# A minibinder against the active-site face of thioredoxin

The binder covered the face of a Eubacteriales thioredoxin that carries its redox-active Cys-Gly-Pro-Cys motif, including the tryptophan just before the motif, the helix that follows it and two neighbouring loops.

Target sequence: MKYLTITTETFQDVLDKADKPVLIDFWASWCGPCRMLGPVVEELAEKHSDKVIVGKVNVDEEPELAAKFNVMTIPTLIVFKDGQVTNTSVGVKTEQEILDLL

Starting binder, 93 residues: NKVKKEAKKLLKKQGDEEFADLFIEYSEKEGVDFTLKDLLKIYSNVIGYKQYLIKQGLKSEEEIEEVYNKYFGDAPESVKEAIKEILIALVLQ

Co-folded model of the target and the binder:
Amino acid sequence: MKYLTITTETFQDVLDKADKPVLIDFWASWCGPCRMLGPVVEELAEKHSDKVIVGKVNVDEEPELAAKFNVMTIPTLIVFKDGQVTNTSVGVKTEQEILDLL
Amino acid sequence: NKVKKEAKKLLKKQGDEEFADLFIEYSEKEGVDFTLKDLLKIYSNVIGYKQYLIKQGLKSEEEIEEVYNKYFGDAPESVKEAIKEILIALVLQ
């Protein structure tokens, strides 16, 4: 697996150590559309590991992270560069649409 | 009640008044007291499925149900039924 499972406790360290964009997929098991997006994000993590760090946050397990970034609906993708949010995307996206956010 | 009031407040910020009205109507018709967490689960699913269906050009009730059933999430039956009925209403209007 090429993606990180991100928790409230590991989140800042992942951002601090990143030398490339970090893409985070906010999801939950009750979210049908998240089941559409998950495989796309996982495949992107495998194919483009030299260009992006991919992580997943389960919003049921990490409610503080969801609140911190005002994630009200899922799936939500958030892109971080140099520790700052640079793009946000709500809903199911194609691989190319996700690459365009980076 | 509180959840219905909060639904209207929350979803006005996101521009989804049509969803809020349908959610309230469904809740009252079926006599189900959804929690705020239920509301957010229903909303996330409905807008995600609707967005996907629009992108794919899928409009019939049969197509909507097919997509819904294929990507079914891990949610209580009352929440699942609400997602399906509200989604159909939003898309077929």

All structures, and all verdicts on binding, came from computation rather than measurement. Each variant was built on the best design so far, called the reference, and compared with it.

The binder's third helix lay across this face, running from target Trp30, Thr73 and Ile74, past Gly32, Pro33 and Met36, to Val92 and Glu97. Its first helix reached target Met72, while its fourth helix and the following loop met Ser29, Arg35 and Met36.

## The third helix and its flanks

The first variant was K41E/Y49D/D74N. Binder Lys41 had packed on target Trp30, Tyr49 on Gly32, Pro33 and Met36, and Asp74 on Ser29, with a backbone hydrogen bond. Predicted binding fell sharply, and no reliable pose emerged. A carboxylate against a largely nonpolar patch made Y49D a plausible culprit, though it was not tested alone.

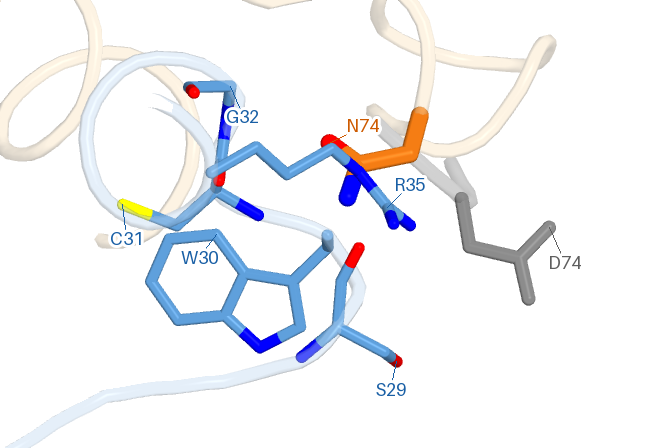
D74N overlaid on the reference pose near target Ser29, Trp30 and Arg35, with the old side chain gray, the new one orange and target residues blue. Each close-up shows one of several predicted models, with close polar atoms joined by dashes; some don't hold up in repeat predictions, and the text doesn't count them.

Q14R changed a first-helix glutamine that grazed target Met72. The variant was predicted to keep about the reference's affinity and was not retained. The arginine only brushed target Thr73, apparently trading one marginal contact for another.

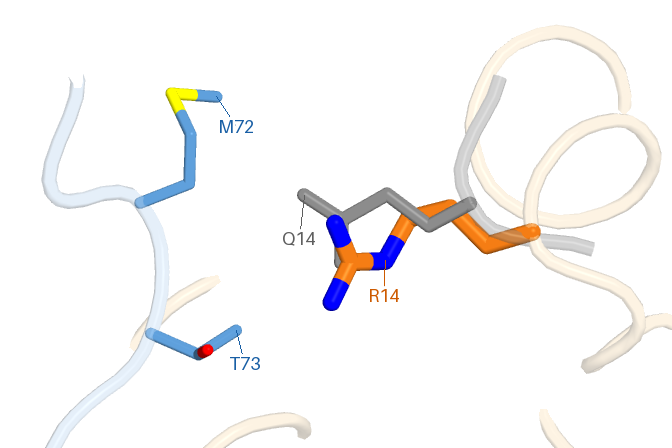
Q14R beside target Met72 and Thr73.

Y49K/D74E/A75I replaced binder Tyr49 on the target's Gly32–Pro33–Met36 patch, Asp74 on Ser29, and Ala75 at the edge of Trp30. Computed affinity stood far below the reference, with no trustworthy pose. Charge at binder position 49 was again suspect, but position 74 had also changed both times.

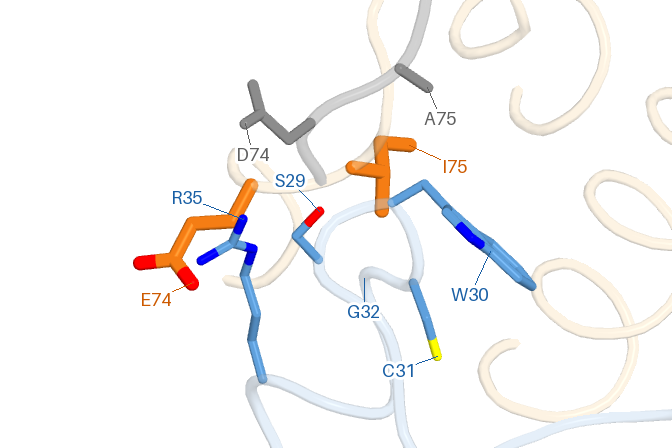
D74E and A75I overlaid on the reference pose near target Ser29, Trp30 and Arg35.

In N45Q/K55R/D74Y, binder Asp74 on target Ser29 changed along with two polar contacts. Binder Asn45 had hydrogen-bonded to the backbone of target Trp30 and Gly32, and Lys55 had bonded to the Val92 backbone and paired with Glu97. The prediction was a major setback, and the complex could not be placed with confidence. Glutamine may have been too long for the backbone bonds, although the other mutations could equally have been responsible.

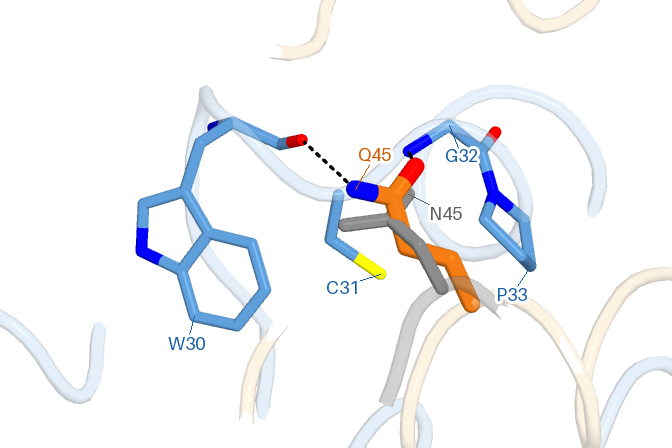
N45Q beside target Trp30, Cys31, Gly32 and Pro33.

Y43S/K55G/F72Y altered binder Tyr43, which packed on target Thr73, Lys55, which held Val92 and Glu97, and Phe72, whose backbone bonded to Arg35. Grafting these onto the reference greatly loosened its modelled grip. Binder Ser43 and Tyr72 only skimmed the target, and Gly55 made no lasting contact. New hydrogen bonds to target Thr73 and Val92 apparently could not offset the lost ring packing, salt bridge and Arg35 bond.

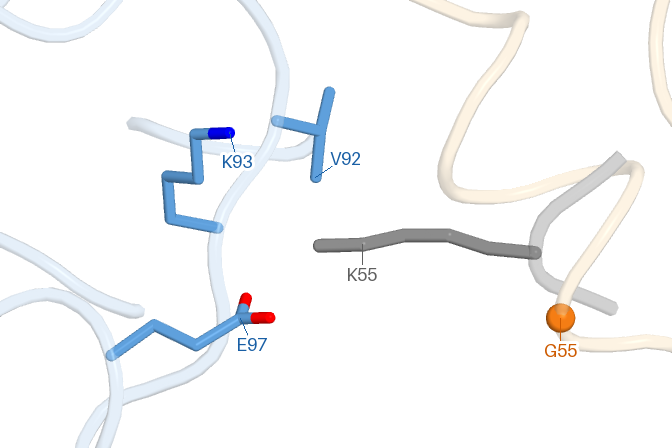
K55G near target Val92, Lys93 and Glu97.

K41M replaced the binder lysine lying on target Trp30. Predicted binding strength seemed level with the reference, which stayed in place. Methionine packed on the same ring, suggesting that the aliphatic stem mattered more than the charge. Elsewhere, binder Lys37 gained a salt bridge to target Asp60, while binder Ser44 stopped packing on Thr73.

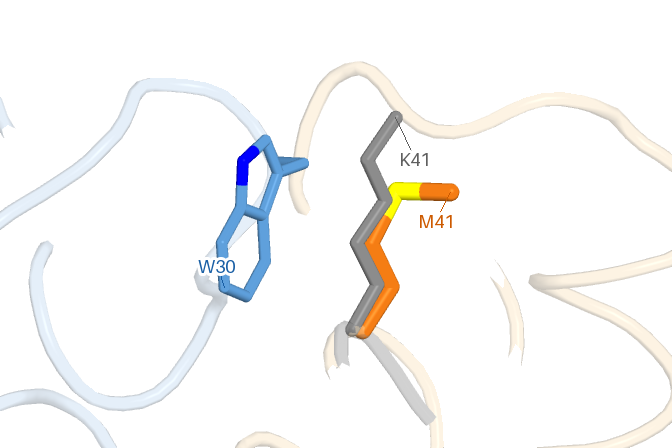
K41M against target Trp30.

## Around target Gly32, Pro33 and Ile74

E6L/Y49F/F72A changed binder Glu6, which had no stable target contact, Tyr49 on the Gly32–Pro33–Met36 patch, and Phe72, with its backbone bond to Arg35. Predicted binding went up, and this variant became the reference. Binder Phe49 kept the tyrosine's packing, Leu6 stayed clear of the target, and Ala72 just brushed Arg35. Binder Tyr71 now packed on target Gly32 and took over the Arg35 bond, while Gly48 made a backbone hydrogen bond with target Val92. The helices may have seated more snugly, but no single mutation could be credited.

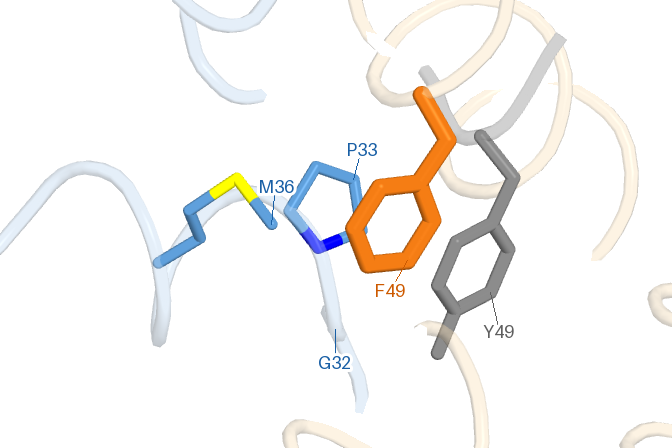
Y49F against target Gly32, Pro33 and Met36.

Next came S44N/K55N/A75R. Binder Ser44 had nestled among target Trp30, Thr73 and Ile74, bonding to the Ile74 backbone; Lys55 had paired with Glu97, and Ala75 had grazed Trp30. The variant was expected to lose much of its affinity. Binder Asn44 kept the serine's contacts and Arg75 bonded to the Trp30 backbone, but Asn55 lost the salt bridge and Asp74 its bond to target Ser29. Those losses may have contributed, as might crowding by the larger Asn44.

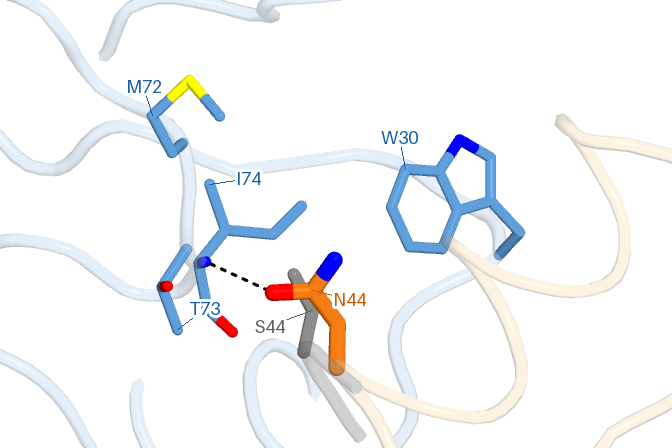
S44N among target Trp30, Met72, Thr73 and Ile74.

L40I/F49V/A72I replaced binder Phe49 on the Gly32–Pro33–Met36 patch, together with Leu40 and Ala72, which lightly touched target Met72 and Arg35 respectively. Modelled affinity stood below the reference. Binder Ile40 packed on Met72 and Ile72 remained peripheral, but Val49 reached only Pro33, and the bond from binder Gly48 to target Val92 disappeared. Valine was probably too small to span the patch, though it was not tried alone.

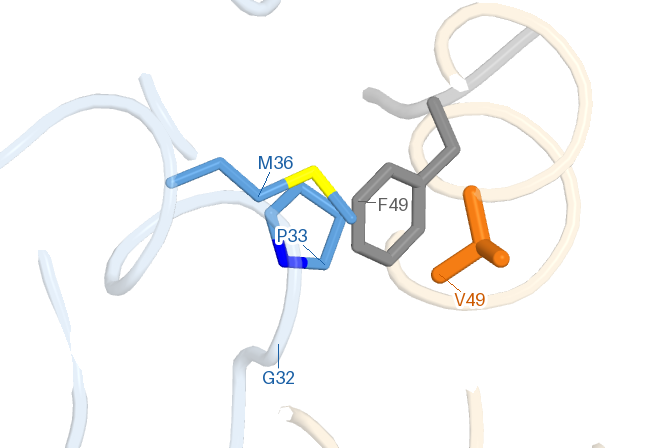
F49V beside target Gly32, Pro33 and Met36.

F49H changed only the ring covering those three target residues. It was computed to be a setback. Histidine kept Gly32 and Pro33 but lost Met36, and the backbone bonds from binder Gly48 and Tyr71 went too. Being smaller and more polar, it presumably suited this surface less well than phenylalanine.

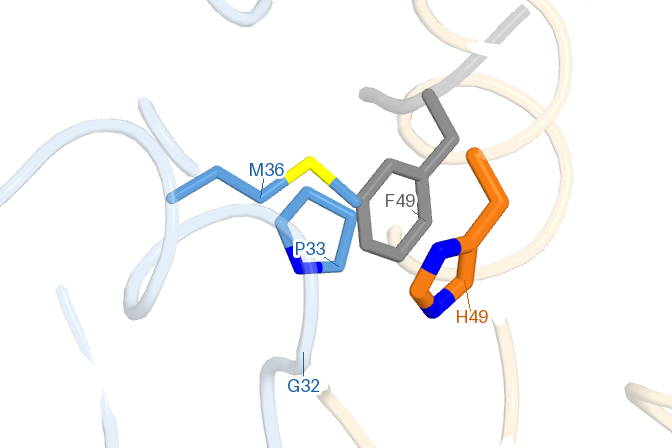
F49H beside target Gly32, Pro33 and Met36.

## Target Met72 and Trp30, and the binder's loop

Q14R was then tried on the current reference, where binder Gln14 still grazed target Met72. Adding it improved the predicted grip, and it was carried forward. This time the arginine packed on Met72, as did binder Leu10. Its long stem could lie along the methionine, and the contrast with its earlier neutral result suggested that the surrounding design determined whether it got there.

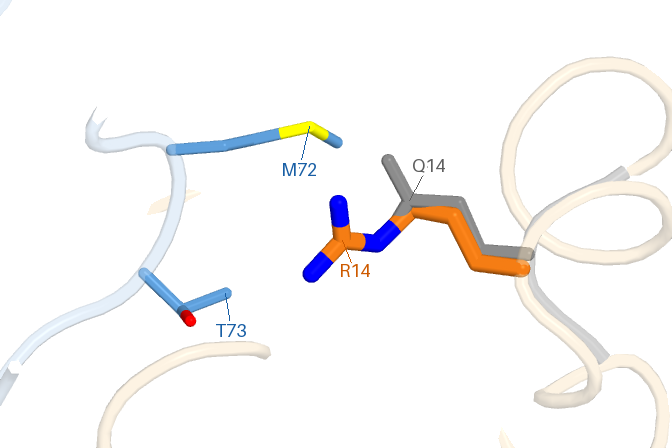
Q14R beside target Met72 and Thr73.

P76S changed a binder loop proline with no persistent target contact. Computed binding strength seemed unchanged, and the proline was kept. Serine made no steady contact either, as suited a position outside the interface.

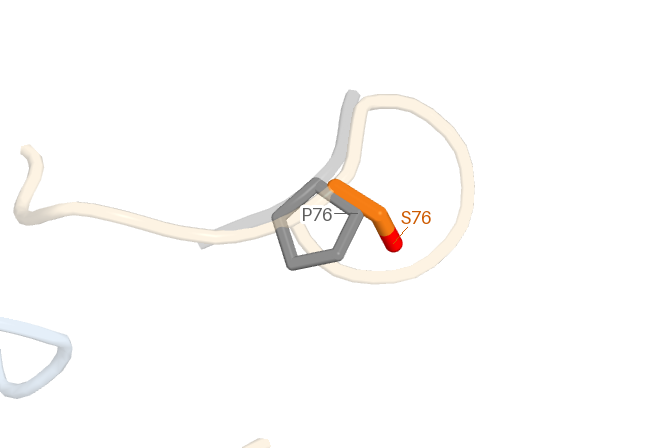
P76S, with no target residue close enough to be drawn.

L10T/L40W/A75L changed binder Leu10, packed on target Met72, Leu40, which skimmed Trp30 and Met72, and Ala75, at the edge of Trp30. Predicted binding rose, making this the new reference. Binder Thr10 now hardly reached Met72, but Trp40 packed on it and Leu75 packed on Trp30. Binder Ser44 gained a hydrogen bond to target Thr73, while Asp74 lost its backbone bond to Ser29. Better burial of the methionine and tryptophan was a likely explanation.

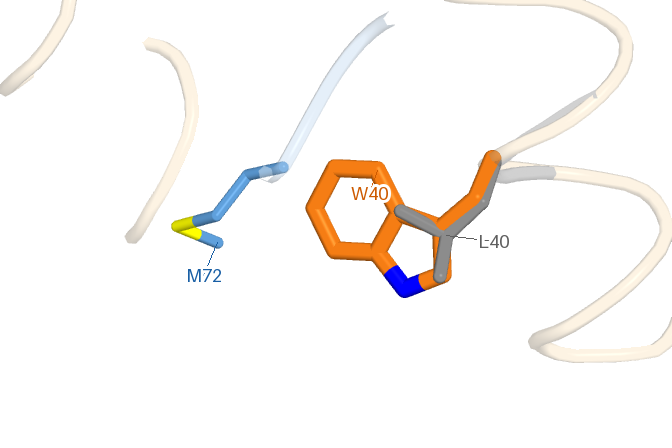
L40W beside target Met72.

L75A reverted only the binder leucine packed on target Trp30. The variant was predicted to lose affinity and was set aside. Alanine scarcely reached the ring, so this isolated a contribution from Leu75, most likely through hydrophobic packing.

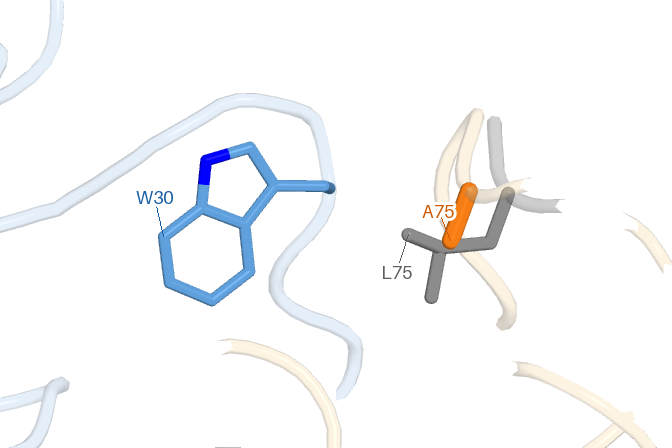
L75A beside target Trp30.

## The aromatic side chains of the third helix

W40H/Y43F/Y52L replaced binder Trp40 on target Met72, Tyr43 on Thr73, and Tyr52 on Met36 and Val92. Computed affinity stood far below the reference. Binder His40 packed on Trp30 instead, Phe43 had no steady contact, and Leu52 kept only Met36. Binder Ser44 also lost its hydrogen bonds to target Thr73 and Ile74. The large side chains may have jointly held the helix in position, but their shares could not be separated.

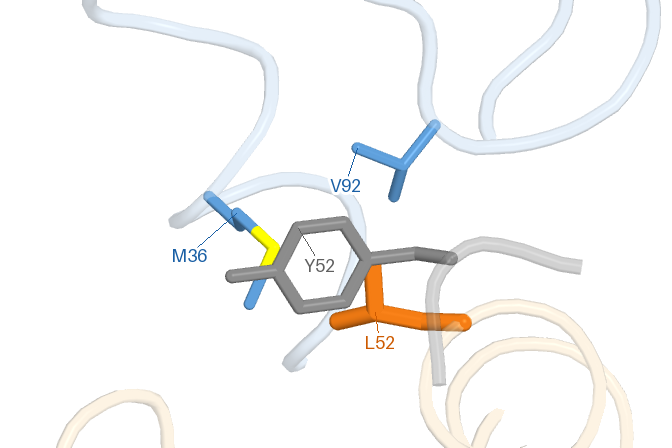
Y52L near target Met36 and Val92.

E28D/F49Y/L75A changed binder Glu28, which had no lasting target contact, Phe49 on the Gly32–Pro33–Met36 patch, and Leu75 on Trp30. The model marked it as a setback. Binder Asp28 stayed clear and Tyr49 covered the same patch, but Ala75 gave up the Trp30 packing. Hydrogen bonds shifted too, with binder Ser44 and Gly48 each losing one and Lys55 and Asp74 gaining. Since L75A alone had lowered predicted binding, the restored hydroxyl could not be blamed with any certainty.

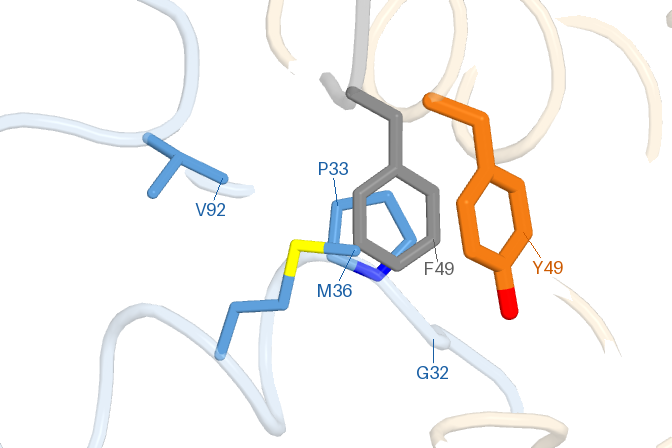
F49Y beside target Gly32, Pro33, Met36 and Val92.

## What this surface favored

The best design carried E6L/L10T/Q14R/L40W/Y49F/F72A/A75L. It was predicted to bind far better than the starting binder, with a confidently modelled interface.

Final binder: NKVKKLAKKTLKKRGDEEFADLFIEYSEKEGVDFTLKDLWKIYSNVIGFKQYLIKQGLKSEEEIEEVYNKYAGDLPESVKEAIKEILIALVLQ

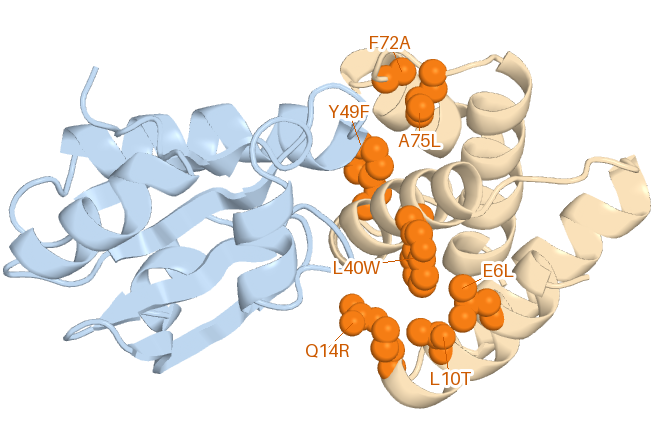
The final complex, with the target pale blue, the binder pale orange and side chains that differ from the start as orange spheres.

The predictions favored a helix that covered the target's exposed nonpolar groups while hydrogen-bonding to its backbone. Single mutations gave the clearest support to binder Phe49 over target Gly32, Pro33 and Met36, Leu75 on Trp30, and, in the right background, Arg14 along Met72. Binder position 41 accepted either lysine or methionine against Trp30.

Other preferences rested on combined mutations or persistent contacts. Large aromatics at binder positions 40, 43, 52 and 71 packed on target Met72, Thr73, Val92 and Met36. Compact Ser44, Asn45 and Gly48 bonded to the backbone at target Ile74, Trp30, Gly32 and Val92, and binder Lys55 supplied a positive partner for target Glu97.

The predictions argued against charged, small or polar replacements for binder Phe49, and against trimming Leu75 to alanine. More tentatively, they disfavored replacing the helix's other aromatics with smaller ones or disturbing binder Ser44, Asn45, Lys55 and Asp74, which were changed only in combinations predicted to bind far worse.